# Minibinder variants against chorismate mutase

The target is chorismate mutase from Pseudomonadota.

Target sequence (possibly one domain of the protein): MKAPNQCKNLEDVRVGIDAIDKEIITLLSRRLGYVLTAANYKKTEADIPAPERVKVMLKDRRSWAQEAKISSEFITALFEHIIQWYINTQILHWRELDKTKEKKDGF

Starting minibinder sequence: MSAKERAKAYAQRLIRAAERIMDRVEGIDERLMDYAFQIIWHSKTVVSYLENGGNMESVRIALREAEKAIRKYRRAA

Backbone model:
Amino acid sequence: MKAPNQCKNLEDVRVGIDAIDKEIITLLSRRLGYVLTAANYKKTEADIPAPERVKVMLKDRRSWAQEAKISSEFITALFEHIIQWYINTQILHWRELDKTKEKKDGF
Amino acid sequence: MSAKERAKAYAQRLIRAAERIMDRVEGIDERLMDYAFQIIWHSKTVVSYLENGGNMESVRIALREAEKAIRKYRRAA
């Protein structure tokens, strides 16, 4: 992958962007592993959205965006979407874990 | 209108109202800011869950959490 200032044409640029997007997707997949693990430590489904923790996360991500010289507004909106999707996925996973308890209790 | 459509519309109204609150109290009242953020976050959970095919039981749980945050806000305001 060529550095941006080493690109000689649009094809070089597109190769670079595609490579970066694959890495972003890989990191999001690894993040999901931690999110699903967190479900093991949630006592109730209501604990999963965790707005107090999310407030801290968004504050930190805003600061990191400033350090990286990318729009804090864009990054905050992006991570709100990422975190919400992950909350949905964690809820689904937590409910699957909880079904094991219900089957034991009901049978 | 379906129960899912009504829940989504209600949550979207709560998001807009809580954003107005956050704009007014930012840097002024951190407690009210915290409660407004809780309203907005739980309401966004409702919207996101419905957009991703979520079931109504989980939607109702998230709505109850948003309403708890509304009550906390009203008591403190």
């Amino acid at each position: 992958m060529k550095a941006p200032n080493q690109c000689k044409n649009l094809e070089d640029v597109r190769v670079g962007i595609d490579a970066i997007d694959k890495e972003i997707i890989t990191l999001l997949s690894r993040r999901l592993g931690y999110v699903l693990t967190a479900a093991n430590y949630k006592k109730t489904e209501a604990d999963i959205p965790a707005p107090e923790r999310v407030k801290v996360m968004l504050k930190d991500r805003r600061s990191w965006a400033q350090e990286a010289k990318i729009s804090s507004e864009f990054i905050t909106a992006l991570f709100e979407h990422i975190i919400q999707w992950y909350i949905n996925t964690q809820i689904l996973h937590w409910r699957e874990l909880d079904k094991t308890k219900e089957k034991k209790d009901g049978f | 209108m379906s129960a899912k459509e009504r829940a989504k519309a209600y949550a979207q109204r709560l998001i807009r109202a809580a954003e107005r609150i956050m704009d007014r109290v930012e840097g002024i009242d951190e407690r009210l800011m915290d409660y407004a953020f809780q309203i907005i976050w739980h309401s966004k959970t409702v919207v996101s869950y419905l957009e991703n095919g979520g079931n109504m039981e989980s939607v109702r749980i998230a709505l109850r959490e948003a309403e708890k945050a509304i009550r906390k806000y009203r008591r403190a305001a």

All structures and binding outcomes here come from computation, and none has been measured.

## Binder helix 2 and the following loop

F37V vs. the starting design: a large predicted advantage to the start, which remains the running best. Binder Phe37, on helix 2, lies against target Pro51, Val54, Lys55 and Leu58. With valine there, the binder cannot be placed reliably on the target, so its new contacts are unknown. Valine is also hydrophobic, but it is probably too short to cover the surface that the ring spans.

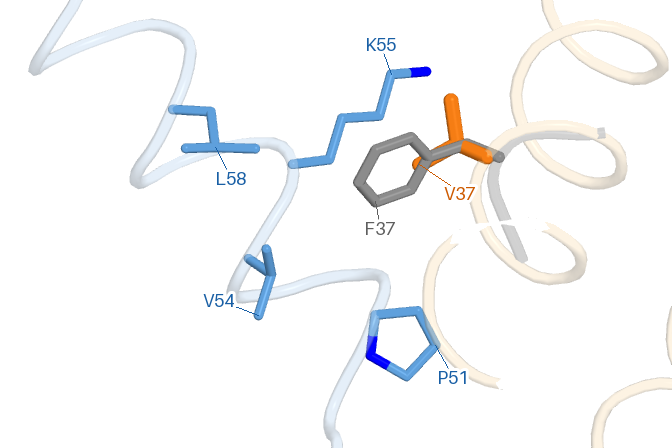
F37V laid onto the earlier design's pose, with the old side chain in gray, the new one in orange, and target Pro51, Val54, Lys55 and Leu58 in blue. Dashes in these pictures mark polar contacts in a single prediction; the text goes by what most predictions agree on, which may be fewer bonds.

With G54M in place, the binder is predicted to bind the target better, and this mutant becomes the running best. Binder Gly54 sits in the loop between helices 2 and 3 and makes no lasting contact. Methionine reaches target Ile91 and Leu92, and covering these hydrophobic side chains is a likely source of the gain. Nearby, binder Thr45 picks up target Pro49, and binder Tyr49 picks up target Ile87. Target Arg95 trades a salt bridge with binder Glu57 for a hydrogen bond with binder Asn55.

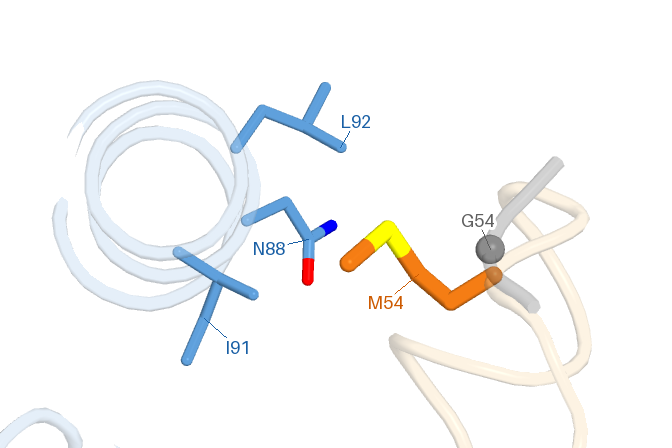
G54M with target Asn88, Ile91 and Leu92.

For the binder carrying Y49Q, modelled association is favored over the running best, so this swap is carried forward along with G54M. Binder Tyr49, late in helix 2, rests on target Ile87, Asn88 and Ile91, whereas glutamine only grazes the last two. Reduced contact does not by itself explain a gain. The smaller side chain may let its neighbors settle, since binder Met54 now also meets target Asn88 and binder Glu57 regains its salt bridge with target Arg95. The contacts just acquired by binder Thr45 and Asn55 are lost again.

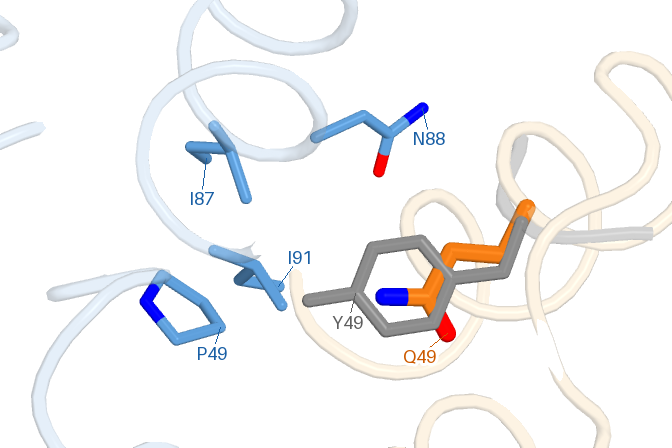
Y49Q with target Pro49, Ile87, Asn88 and Ile91.

## Binder helix 3

For predicted binding, S58D is very harmful, and the swap is not kept. In the running best, the hydroxyl of binder Ser58 hydrogen-bonds to both Glu45 and Arg95 of the target. The mutant yields no trustworthy bound arrangement. A reasonable inference is that this site suits a small, neutral side chain: aspartate adds bulk, cannot donate a hydrogen bond, and would bring a negative charge up to target Glu45.

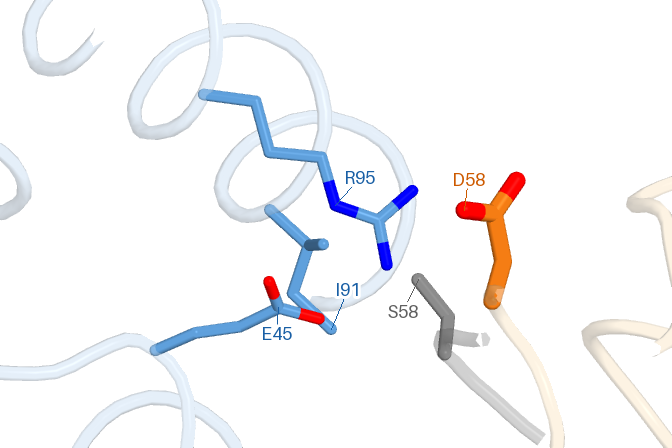
S58D with target Glu45, Ile91 and Arg95.

E65I is worth a look because it greatly impairs computed binding, which leaves the running best unchanged. Binder Glu65 touches target Ala46, and so does the isoleucine, so the local contact does not explain the drop. The differences lie elsewhere. The salt bridges from binder Glu30 to target Lys55 and from binder Glu57 to target Arg95 disappear, and binder Phe37 leaves target Leu58, while binder Trp41 gains a backbone hydrogen bond to target Gln84. This may reflect a shift in how the whole binder sits.

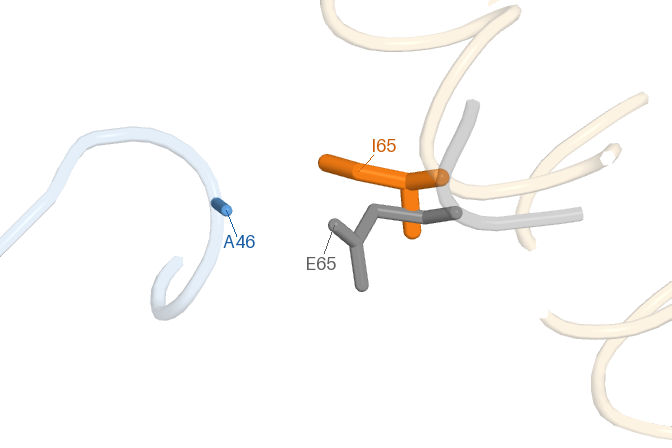
E65I with target Ala46.

## The middle of binder helix 2

D34N vs. the running best: the predicted advantage goes to the running best. Binder Asp34 forms a salt bridge with target Lys55. Asparagine has nearly the same shape and still hydrogen-bonds to that lysine, but it is neutral, which suggests that the charge itself matters here. A new hydrogen bond from binder Gln38 to target Glu52 does not make up the difference.

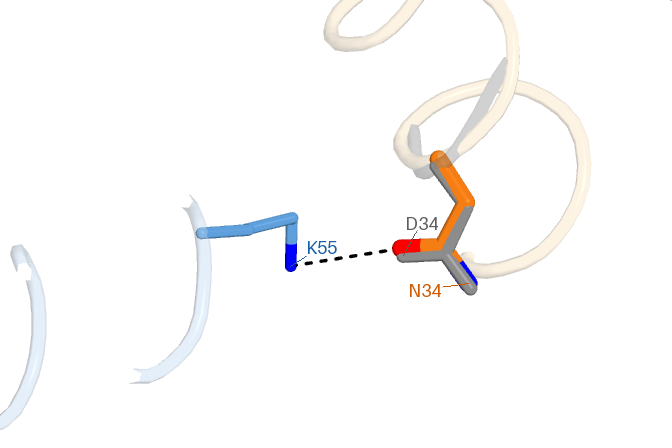
D34N with target Lys55.

With W41M in place, the binder is expected to bind far worse, so tryptophan stays. Binder Trp41 hydrogen-bonds to the backbone of target Pro49 and spans two stretches of the target: Pro49, Pro51 and Val54 on one side, and Glu80, Ile83, Gln84 and Ile87 on the other. Methionine keeps only the first group and loses the hydrogen bond. A slim, flexible chain apparently cannot replace a broad ring that touches both sides and carries its own hydrogen-bond donor.

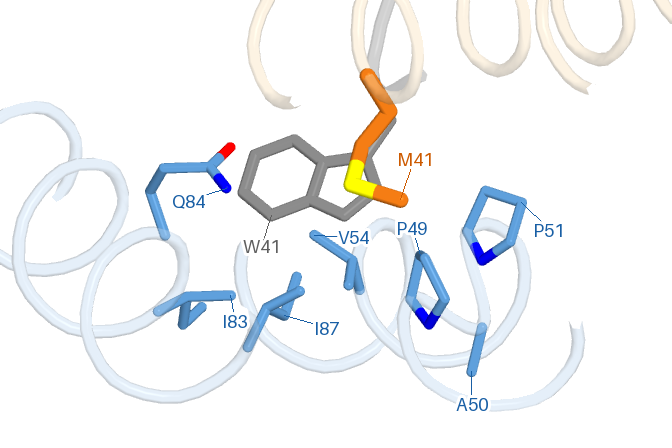
W41M with target Pro49, Pro51, Val54, Ile83, Gln84 and Ile87.

For the binder carrying Q38E, predicted association is on par with the running best, and the swap is not carried forward. Binder Gln38 and the glutamate both lean on target Pro51. The new negative charge lies close to target Glu52, and binder Glu30 loses its salt bridge with target Lys55. Both changes look unfavorable, yet they have no clear net cost, perhaps because the similarly shaped side chain preserves the contact with the proline.

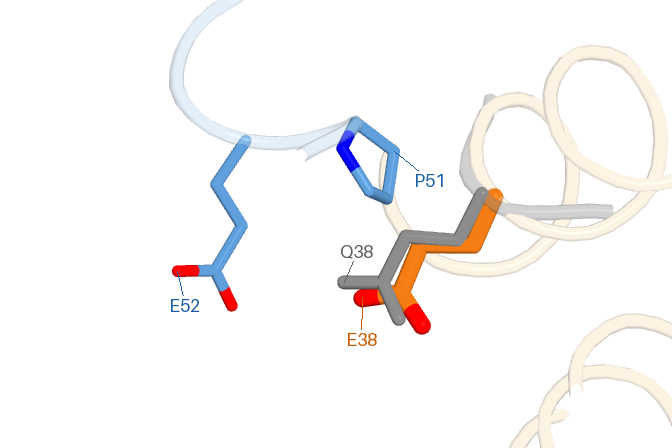
Q38E with target Pro51 and Glu52.

For modelled binding, I40Y is beneficial, and the running best now carries G54M, Y49Q and I40Y. Binder Ile40 has no consistent contact with the target. The longer tyrosine reaches target Glu80, lying against it and forming a hydrogen bond. No other contact changes, so the gain probably comes from this addition: the ring offers a packing surface, and the hydroxyl is a good partner for a carboxylate.

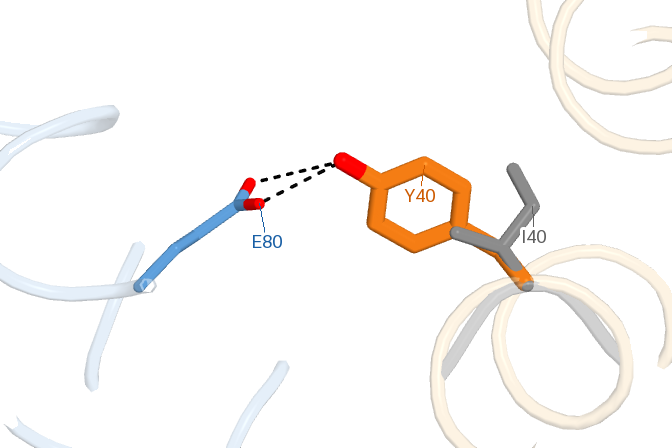
I40Y with target Glu80.

## The target surface from Glu45 to Lys55

I61L is notable because it impairs predicted binding despite being a conservative swap, and it is not kept. Binder Ile61, on helix 3, sits against target Glu45 and Ala46. Leucine touches the same pair, and binder Asn55 even gains a hydrogen bond to target Arg95. The contacts do not account for the loss, though isoleucine's branch close to the backbone may fit this surface more snugly.

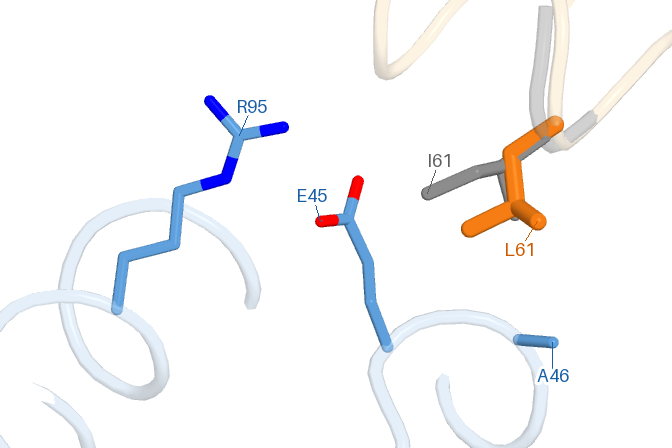
I61L with target Glu45, Ala46 and Arg95.

H42I vs. the running best: the running best comes out ahead in computed binding. Binder His42, on helix 2, covers target Pro49 and Pro51, while isoleucine reaches only Pro51. Binder Thr45 picks up target Pro49 and binder Trp41 adds a backbone hydrogen bond to target Gln84, but these do not compensate. Flat aromatic rings often stack well on prolines, which may be why histidine is preferred.

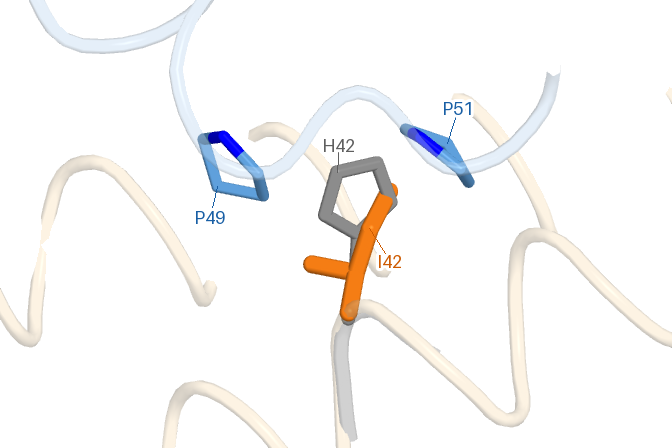
H42I with target Pro49 and Pro51.

With E30D in place, the binder is predicted to bind about the same, and the running best stands. Binder Glu30, early in helix 2, forms a salt bridge with target Lys55. Aspartate is one carbon shorter and holds no stable contact with the target. This bridge therefore seems dispensable, possibly because binder Asp34 still pairs with the same lysine.

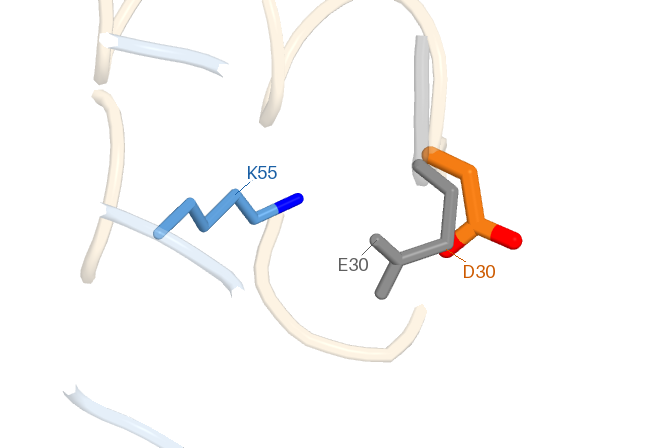
E30D with target Lys55.

For the binder carrying S58K, modelled association is strongly disfavored relative to the running best, so serine stays. Binder Ser58, on helix 3, hydrogen-bonds to target Glu45 and Arg95, but lysine gives up both and lies against target Ile91. Binder Met54 loses its own contact with that isoleucine, and binder Trp41 and His42 lose their hydrogen bond and packing, respectively, with target Pro49. Binder Gln49 does gain a hydrogen bond to target Asn88. Since aspartate also fares badly here, the site likely needs serine's small size and hydroxyl more than a charge of either sign.

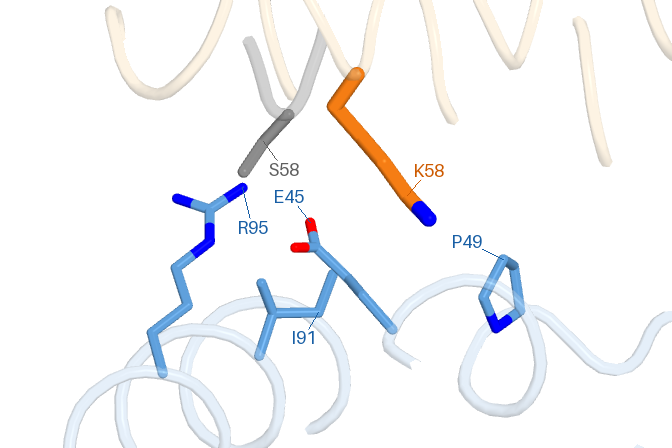
S58K with target Glu45, Pro49, Ile91 and Arg95.

## Around target Asn88

For predicted binding, S48N is inconsequential, and the running best keeps its serine. Binder Ser48, near the end of helix 2, touches target Gln84 and hydrogen-bonds to target Asn88. Asparagine does both as well, so a compact amide appears able to stand in for the hydroxyl.

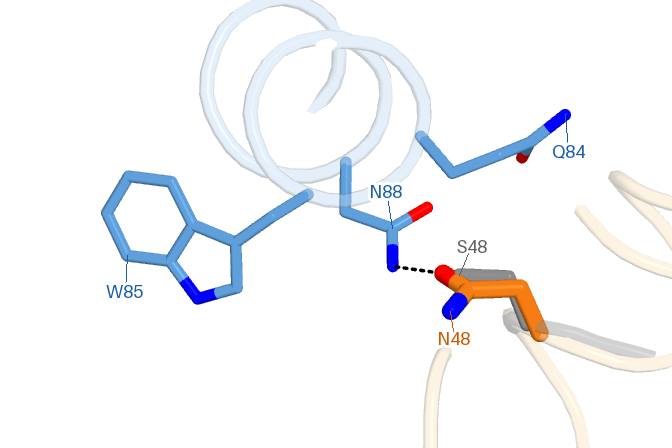
S48N with target Gln84, Trp85 and Asn88.

S48Q deserves a look because it weakens computed binding, and it is set aside. Glutamine retains the contact that binder Ser48 makes with target Gln84 but loses the hydrogen bond to target Asn88. Binder Trp41 gains a backbone hydrogen bond to target Gln84 without rescuing the mutant. With one more carbon than asparagine, glutamine is probably too long to place its amide on the partner that both shorter residues reach.

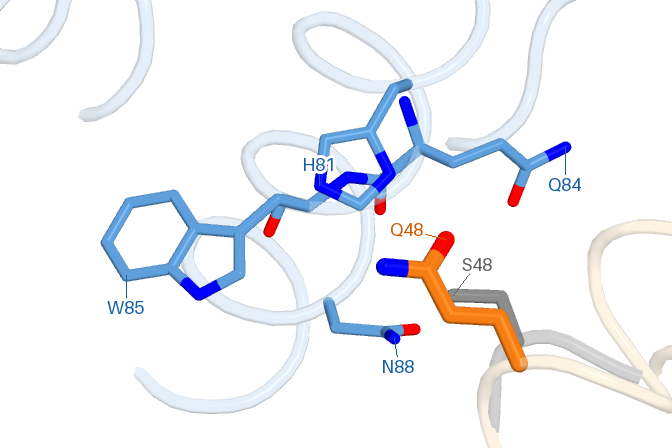
S48Q with target His81, Gln84, Trp85 and Asn88.

Q49H vs. the running best: a predicted tie, so glutamine remains. Binder Gln49 only brushes target Asn88 and Ile91, while histidine makes a hydrogen bond to that asparagine. An extra hydrogen bond need not help, and this one may merely replace bonds that both groups would otherwise make with water.

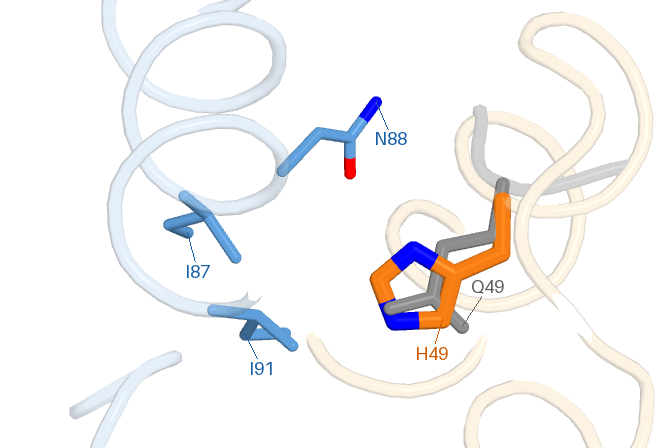
Q49H with target Ile87, Asn88 and Ile91.

## Nonpolar side chains on binder helices 2 and 3

With I61Q in place, the binder is expected to bind far worse, and the swap is dropped. Binder Ile61 fits against target Glu45 and Ala46, whereas glutamine leaves the glutamate and scarcely reaches the alanine. Together with the milder loss for leucine, this suggests that the position needs a nonpolar side chain and that its exact shape also counts.

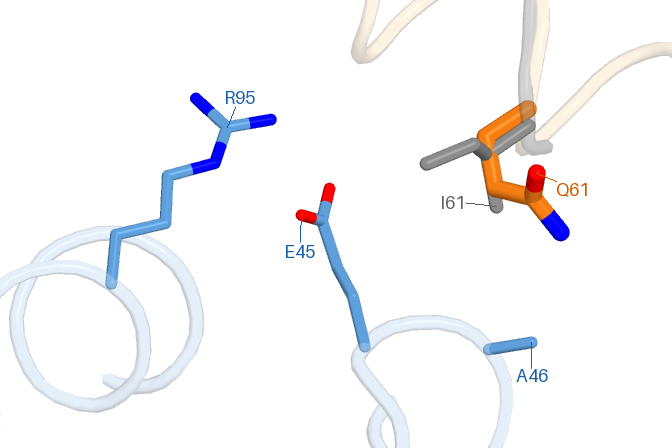
I61Q with target Glu45, Ala46 and Arg95.

For the binder carrying W41Y, predicted association falls far behind the running best, which keeps Trp41. Tyrosine still touches target Pro49, Pro51 and Val54, but it loses target Glu80, Ile83, Gln84 and Ile87, along with the hydrogen bond to the backbone of target Pro49. Binder Lys44 also loses its salt bridge with target Glu80. Tyrosine retains the same partners as methionine, so the site seems to need the size and geometry of tryptophan's double ring, beyond aromatic character alone.

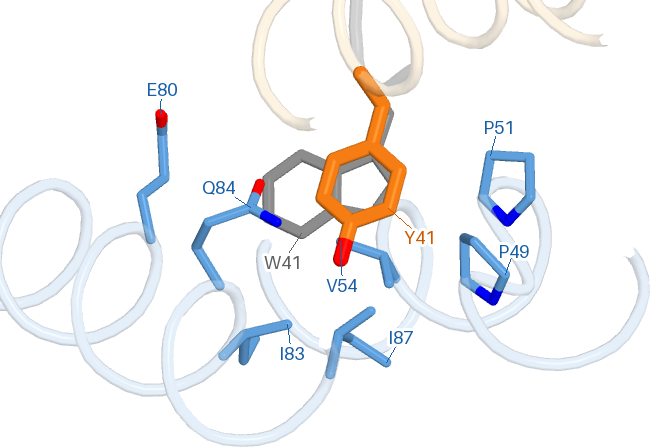
W41Y with target Pro49, Pro51, Val54, Glu80, Ile83, Gln84 and Ile87.

## The whole interface

The overall best design carries I40Y, Y49Q and G54M. It is predicted to bind far better than the start, and its interface is modelled with confidence.

Final sequence: MSAKERAKAYAQRLIRAAERIMDRVEGIDERLMDYAFQIYWHSKTVVSQLENGMNMESVRIALREAEKAIRKYRRAA

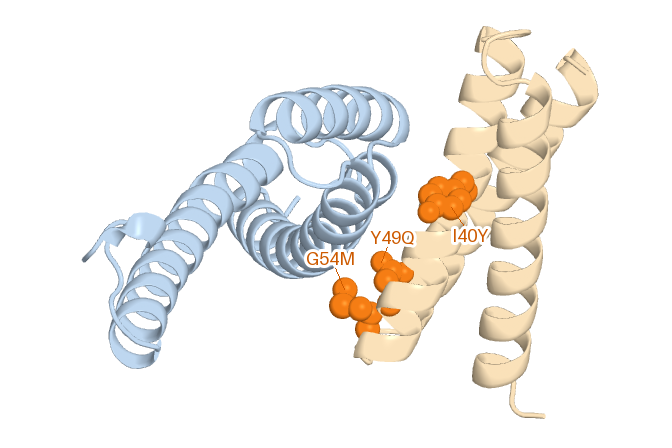
The final complex, with the target in pale blue, the binder in pale orange, and the side chains changed by I40Y, Y49Q and G54M as orange spheres.

The predictions favor a cluster of rings on binder helix 2: Trp41 bridging the target's Pro49 region and its Glu80 to Ile87 stretch, Phe37 covering target Pro51, Val54, Lys55 and Leu58, and His42 against the two target prolines. They also favor extending the interface, with binder Tyr40 reaching target Glu80 and binder Met54 on target Ile91 and Leu92. On binder helix 3, they prefer isoleucine at 61 against target Glu45 and Ala46.

Among the binder's polar positions, the predictions favor a negative charge at 34 for target Lys55, a short hydrogen-bonding residue at 48 for target Asn88, and serine at 58 for target Glu45 and Arg95. Binder position 49 does better with glutamine than tyrosine and also accepts histidine, while positions 30 and 38 tolerate the conservative swaps tried.

In the binder, the predictions argue against smaller side chains at 37 or 41, isoleucine at 42, a neutral amide at 34, glutamine at 48, either charge at 58, and leucine or glutamine at 61. They also strongly disfavor replacing binder Glu65 with isoleucine, for reasons the contacts leave unclear.